Side-chain changes in a minibinder against a SmpA / OmlA family protein

The target, a SmpA / OmlA family protein from the Bacteroidota/Chlorobiota group, or possibly one domain of it: MRMFLWILGVMLLSACQKTEVKLANFDKNLWQSDSKGCKNTRLQMLISLEKQKEKLLGLSQEKVTEILGKPDRQDLQKRNAKRFVYYVSEGLQCGKGTNEGIALILQFGALNYVSEIYRNRYE

The starting binder, with 86 residues: DELEELEEFFKEMMAYFKLLSKYGNEEAKLLAIYFFSDMMYYMYEEMEEEEERGEDSEERREMREYMEEILREFLFLIRIFARRNQ

Computed backbone of the complex, before any changes:
């Protein structure tokens, strides 16, 4: 089948790089310094990040990791449906507190691009 | 075997989108989506005709549902990428 050769040709024609996605007023190092959300630093950053969530739709897992860092948890579902979970506030993951913590969820669709972004309570 | 050929097609398609995640821009992704959606639409209609003739199985139903999920994802991604490039 010559499908992969045609696909490679299209990919090479598209190798011109576009401007990288960048979140306004977002300090990745500050976000990553509060891994697991136990310092509530991510909570203070959340509203600004949510105002820009449209910029994250359709991004690959690799691009999300470049922007937000590794997720605190990855949930795997059937047919490669995946969620990146970023804990935003203090909860059970910190060894104290209650199940009242907030997480930011990035849901990936069937093609492994971000299809939805929302906040949720833990589990 | 028809189902085996479909599984091979999806395997190749998913590998291509994985490469696009690393190397492609949004225009390349849109072109791939248009290309694969045309092929999938044809295959999906063929499976619907078989189902209407009473030629169904659990494997065929699962494949049809998977194709529907991918086609819905294609529509979503077209809207996102087209909006950003306008």
């Amino acid at each position: 089948m010559r499908m992969f050769l045609w696909i490679l040709g299209v990919m090479l024609l598209s190798a011109c790089q576009k401007t990288e996605v960048k979140l306004a007023n977002f300090d990745k190092n500050l976000w990553q310094s509060d891994s697991k959300g136990c310092k509530n630093t991510r909570l203070q950053m959340l509203i600004s990040l949510e105002k820009q969530k449209e910029k994250l739709l359709g991004l690959s897992q690799e691009k999300v990791t470049e922007i937000l860092g590794k997720p605190d948890r990855q949930d795997l579902q059937k047919r490669n449906a995946k969620r990146f979970v970023y804990y935003v506030s203090e909860g059970l993951q910190c060894g104290k507190g209650t199940n009242e913590g907030i997480a930011l969820i990035l849901q990936f669709g069937a093609l492994n691009y971000v299809s939805e972004i929302y906040r949720n309570r833990y589990e | 075997d028809e189902l085996e050929e479909l599984e091979e097609f999806f395997k190749e398609m998913m590998a291509y989108f994985k490469l696009l995640s690393k190397y492609g821009n949004e225009e390349a992704k849109l072109l791939a989506i248009y290309f694969f959606s045309d092929m999938m639409y044809y295959m999906y209609e063929e499976m619907e005709e078989e189902e209407e003739r009473g030629e169904d199985s659990e494997e065929r139903r699962e494949m049809r549902e998977y194709m529907e999920e991918i086609l819905r994802e294609f529509l979503f991604l077209i809207r996102i990428f087209a909006r950003r490039n306008q």

In the starting complex, binder helices 1 and 3 surround target loop residue L111 and nearby strand residue Y113. Helix 3 continues across target L57 and G58 toward E54, while helices 1 and 2 meet the target's hydrophobic N-terminal segment. All complexes here are models, and every binding outcome is predicted from them rather than measured.

Mutations are always in the binder. Each mutant is built from and compared with the working design, the best so far, which is initially the starting binder.

M14E/A28L/F36R changes M14, which rests on target L111, F36, which lies against target M3 and I7, and A28, which has no steady partner. Binding is predicted to be greatly impaired, and no reliable pose emerges. Placing charges against hydrophobic surfaces is a plausible cause.

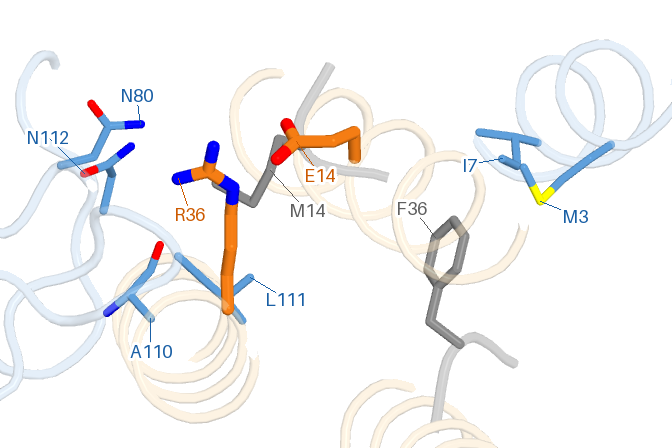
M14E and F36R near target M3, I7 and L111, with old side chains gray, new ones orange and target residues blue. The close-ups each come from a single predicted structure, whose polar contacts are dashed; some don't hold up in repeat predictions, and the text doesn't count them.

K29Y/F36V replaces the lysine against target Y113 and shortens the side chain on target M3 and I7. The computed effect is neutral. Neither new residue keeps a steady contact, but the binder shifts, bringing its K11 onto target L111 and its M14 and F81 onto target Y113, which may compensate.

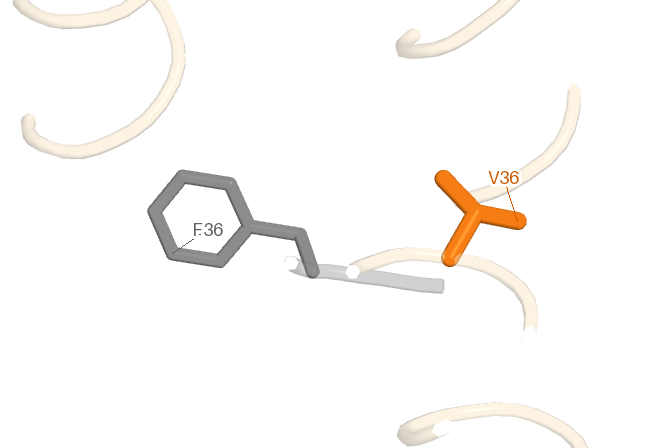
F36V, with no target residue near enough to draw.

Y16E/F76L/I80R alters Y16, which touches target I7 and hydrogen-bonds to its backbone, F76, on target L57 and S115, and I80, also on L57. The combination is computed to be very unfavorable. Its placement is uncertain, but glutamate and arginine probably suit these nonpolar partners poorly.

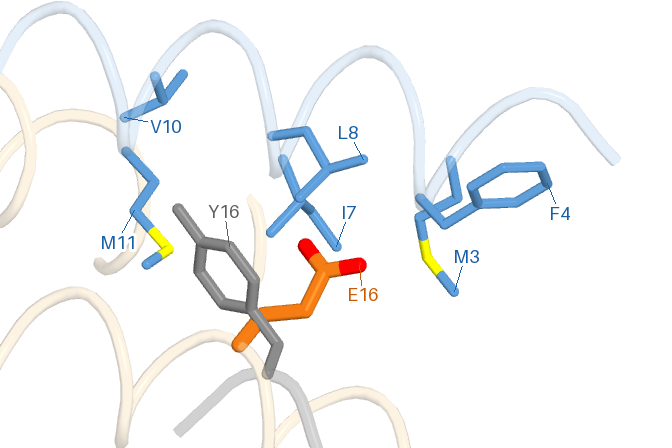
Y16E near target F4, I7 and L8.

E12W/K22N/F36R replaces E12, beside target M1, K22, which grazes target E62, and F36, on target M3 and I7. It is predicted to impair binding severely, leaving no dependable pose. Both mutants containing F36R fare badly while valine is tolerated, which casts suspicion on the arginine without isolating it.

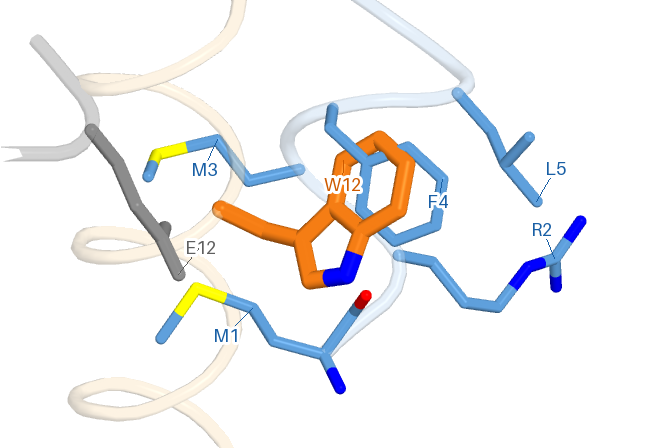
E12W near target M1, R2 and M3.

E65D/F74M/F76L changes the noncontacting E65 and two rings, F74 on target L111 and F76 on target L57 and S115. Predicted binding holds steady. M74 still meets target L111 and L76 keeps target S115, although some contacts with the target's N-terminal segment disappear. Neither ring seems essential.

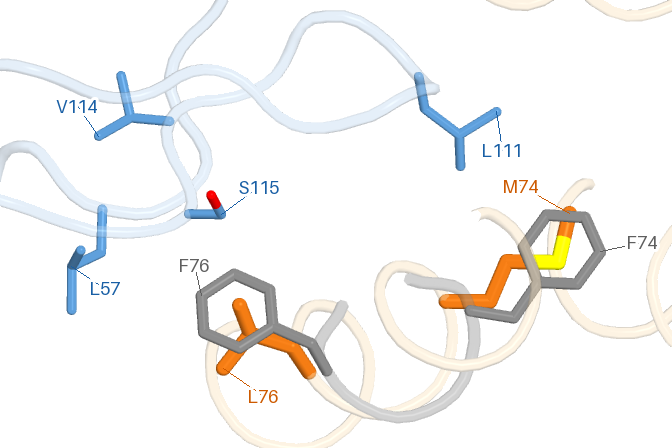
F76L and F74M with target L57, L111 and S115.

M14F/F74I/F76Y revisits those rings along with M14, another neighbor of target L111. The computed result is strongly unfavorable. With no trustworthy pose, contacts cannot explain it, though a rigid ring and a branched isoleucine may fit around L111 less easily than flexible methionine.

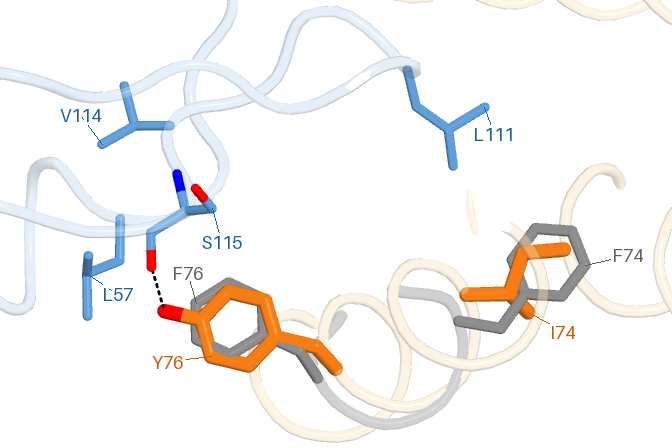
F76Y and F74I with target L57, L111 and S115.

L20R/Y23W/R83K changes L20 and Y23, which brush target Y113 and A15 respectively, and R83, which forms a salt bridge with target E54. A large impairment of binding is predicted. The binder cannot be placed reliably, so the cause remains open.

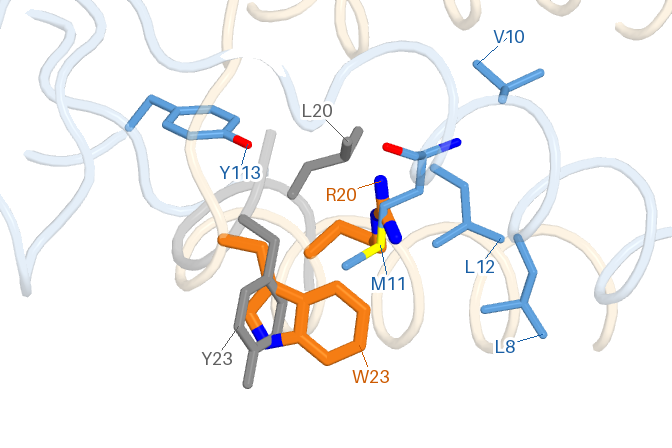
L20R and Y23W near target M11, L12 and Y113.

N25S/K29M/E73D alters N25, lightly touching target S14 and C16, K29, on target Y113, and E73, on target G109 and L111. Binding is predicted to stay about the same. M29 keeps its partner, and D73 hydrogen-bonds to the backbone of target A110 and L111. Binder F17 loses its packing against target Y113, perhaps offsetting that gain.

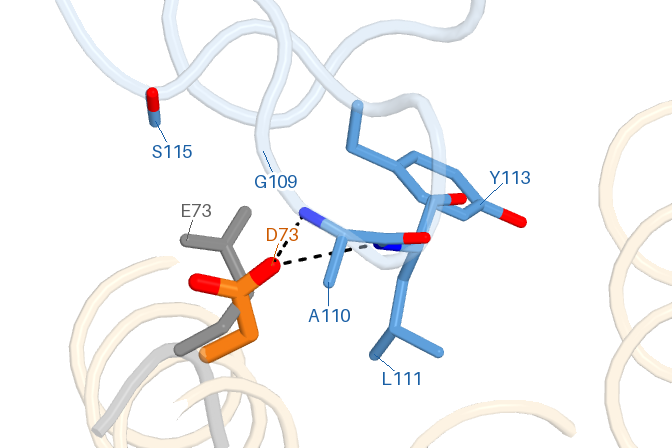
E73D beside target G109, A110 and L111.

F9L/F17H replaces F9, on target M3, and F17, which lies against target L111 and Y113 and bonds to the latter through its own backbone. The pair is predicted to impair binding. No clear pose results; histidine may be too polar for this patch, though F9L could contribute.

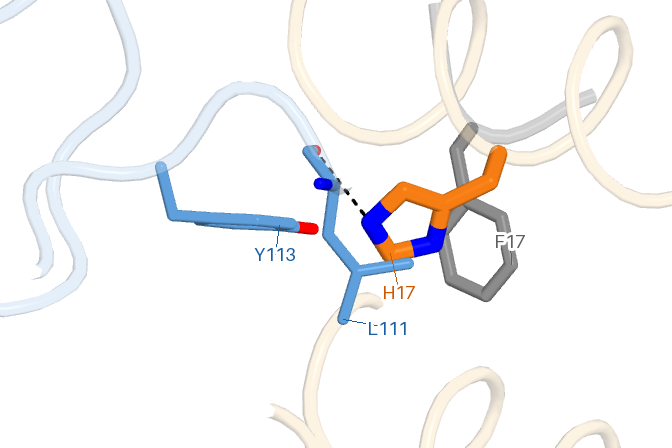
F17H beside target L111 and Y113.

F17W/Y23E enlarges that same ring on target L111 and Y113 and replaces the tyrosine grazing target A15. This is computed to be unfavorable. W17 touches target L111 and bonds to its backbone, but the binder moves, and its W17 and K29 both lack contact with target Y113. Tryptophan may be too bulky here.

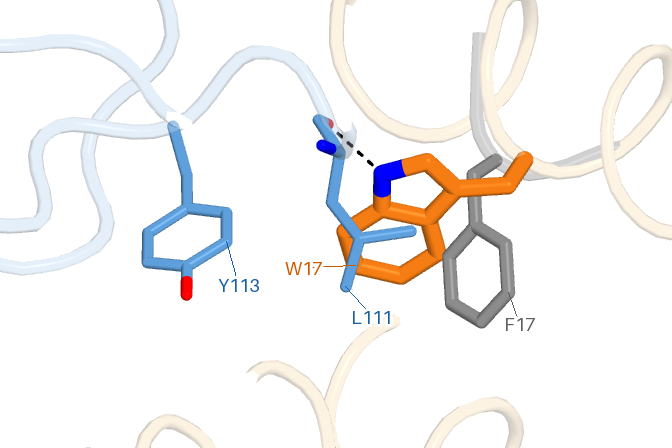
F17W beside target L111 and Y113.

Y23L/N25Q/F35I changes two residues skimming target S14 to C16, plus F35, on target M3. The mutations are predicted to impair binding greatly. No convincing pose is found, and the modest original contacts do not explain so large an effect.

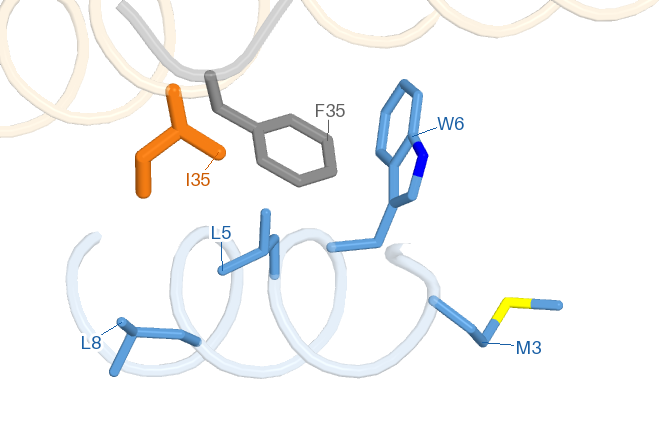
F35I near target M3, L5 and W6.

F35W/E62D enlarges the ring on target M3 and shortens binder E62, which just reaches target R79. The prediction is essentially unchanged. W35 settles on target F4, and D62 forms salt bridges with target K78 and R79. Such bridges may gain little over contact with water.

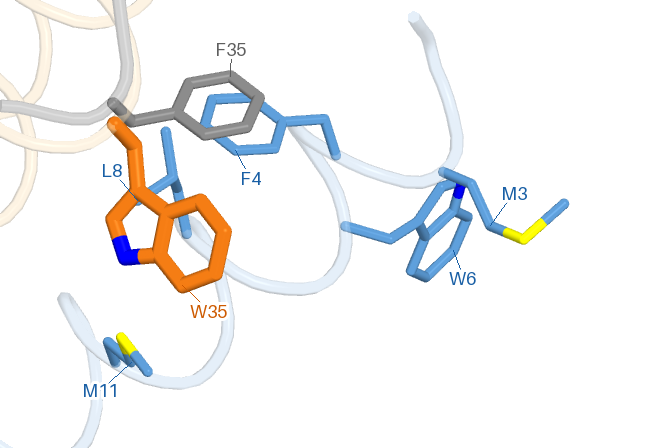
F35W near target M3, F4 and W6.

Y16M/L19F/K29Y replaces Y16, on target I7, the noncontacting L19, and K29, on target Y113. Computed binding remains comparable. In a shifted pose, M16 meets target W6 and G9, F19 meets target L13, and Y29 bonds to the target L111 backbone. Binder F17 lets go of target Y113, so gains and losses may cancel.

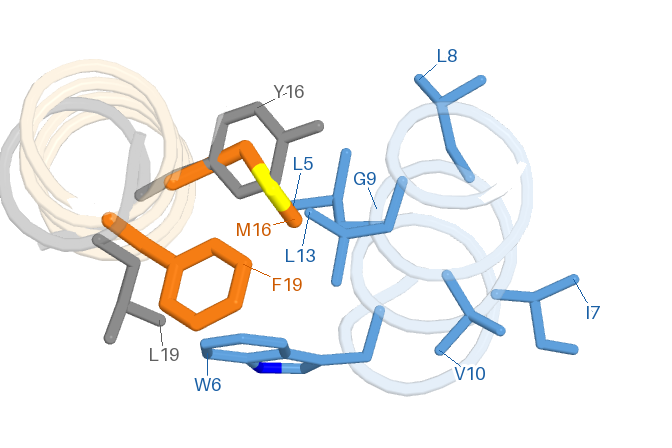
Y16M and L19F with target W6, G9 and L13.

M14K/Y16F/F35Y changes the residues against target L111, I7 and M3, respectively. It too is computed to be neutral. K14 bonds to the target R79 backbone, F16 meets target W6, and Y35 has no steady partner. The exact contacts with the target's N-terminal segment appear negotiable.

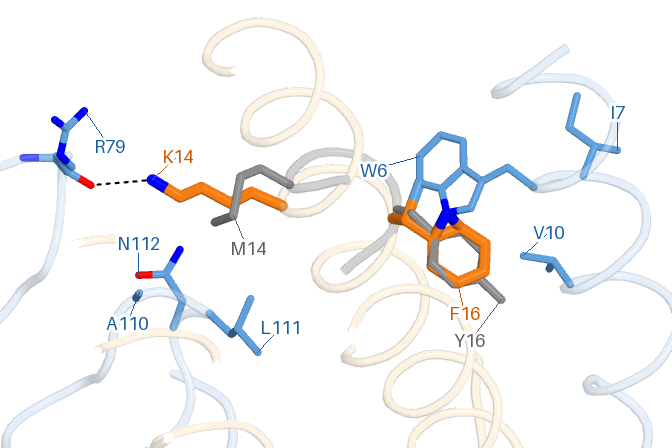
Y16F and M14K with target W6, R79 and L111.

S21D/E73D replaces S21, hydrogen-bonded to target Y113, and E73, on target G109 and L111. The pair is predicted to improve binding and gives the new working design. D73 again bonds to the backbone of target A110 and L111. D21 bonds to target S60 and touches target K63, despite the like charge of target E62 nearby, while binder R83 loses its salt bridge. Since E73D also appears in a neutral mutant, the benefit may depend on D21 or on the combination.

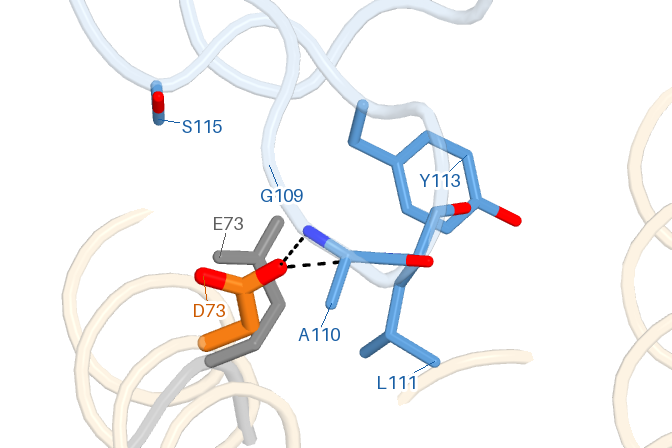
E73D with target G109, A110, L111 and Y113.

F9L/M13W/M14V alters F9, on target M3, and M13 and M14, which respectively graze and rest on target L111. The outcome is computed to be highly unfavorable. V14 retains its partner, but L9 and W13 make no steady contact, and binder D73 loses its bond to target L111. Disturbed anchoring of that loop may be responsible.

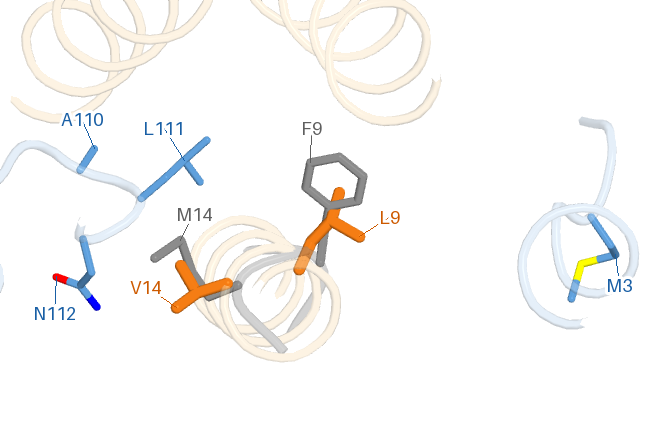
M14V and F9L with target M3, A110 and L111.

M13A/M14K/F81Y changes the same two methionines by target L111, together with F81, on target G58. Binding is predicted to improve, and all three mutations join the working design. A13 has no steady partner and K14 only skims target R79 and A110, but Y81 adds a hydrogen bond to the target G58 backbone. Binder D21 switches its bond from target S60 to Y113. The new hydroxyl plausibly helps, though it is not tested alone.

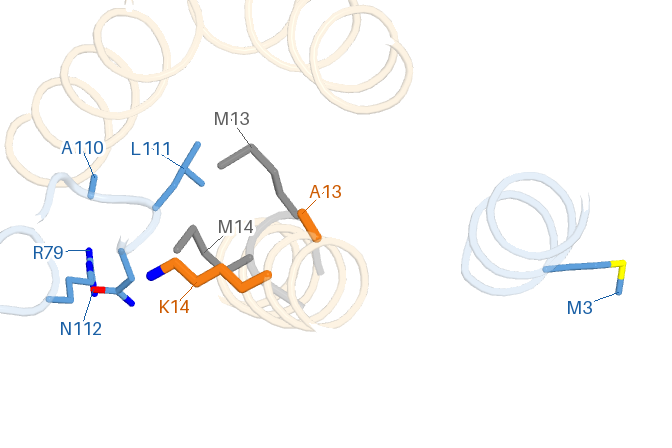
M14K and M13A near target R79, A110 and L111.

F10Q/F17L/I80V replaces the noncontacting F10, F17, now on target Y113, and I80, on target L57. This mutant is computed to be favorable and is carried forward. Q10 bonds to the target A110 backbone, L17 meets target L111 and Y113 with a backbone bond to the latter, and V80 keeps target L57. Binder K14 and L77 also reach target L111, and binder E69 pairs with target R79. The smaller side chains may let the helices seat more closely.

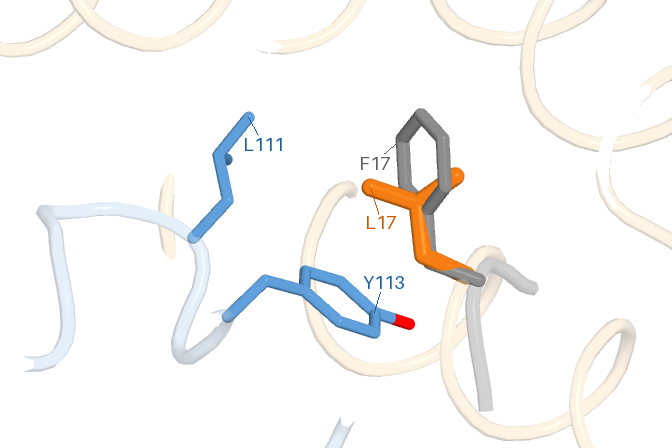
F17L beside target L111 and Y113.

The best design overall carries F10Q/M13A/M14K/F17L/S21D/E73D/I80V/F81Y, which together are predicted to improve binding greatly over the start: DELEELEEFQKEAKAYLKLLDKYGNEEAKLLAIYFFSDMMYYMYEEMEEEEERGEDSEERREMREYMEEILRDFLFLIRVYARRNQ

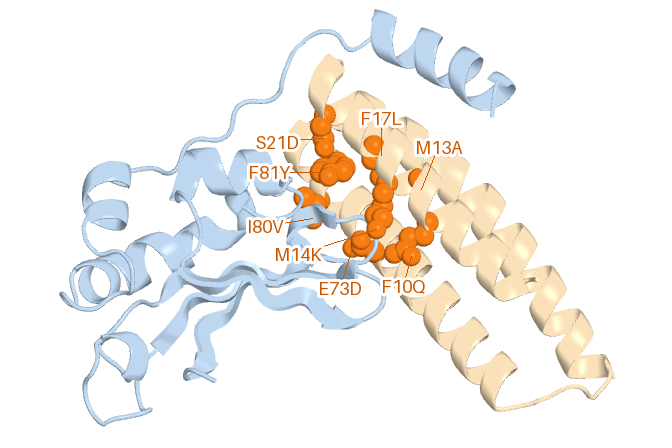
The final complex, with the target pale blue, the binder pale orange and side chains that differ from the start as orange spheres.

The predictions favor a binder that surrounds target L111 and Y113 with nonpolar surface, supplied by L17, F74, L77 and probably the long stems of K14 and K29, while hydrophobic F76 and V80 cover target L57. Around this center they favor polar groups that reach the target backbone: Q10 to A110, D73 to A110 and L111, Y81 to G58, and R84 to E54 and L57. Acidic side chains at binder positions 21 and 69 engage target Y113 and R79, respectively. Extra contacts with the target's N-terminal segment bring no clear predicted gain.

Because every mutant combines mutations, the warnings are inferences. The predictions argue against histidine or tryptophan at binder position 17, glutamate, phenylalanine or valine at 14, and charges facing hydrophobic target surface at 16, 36 or 80.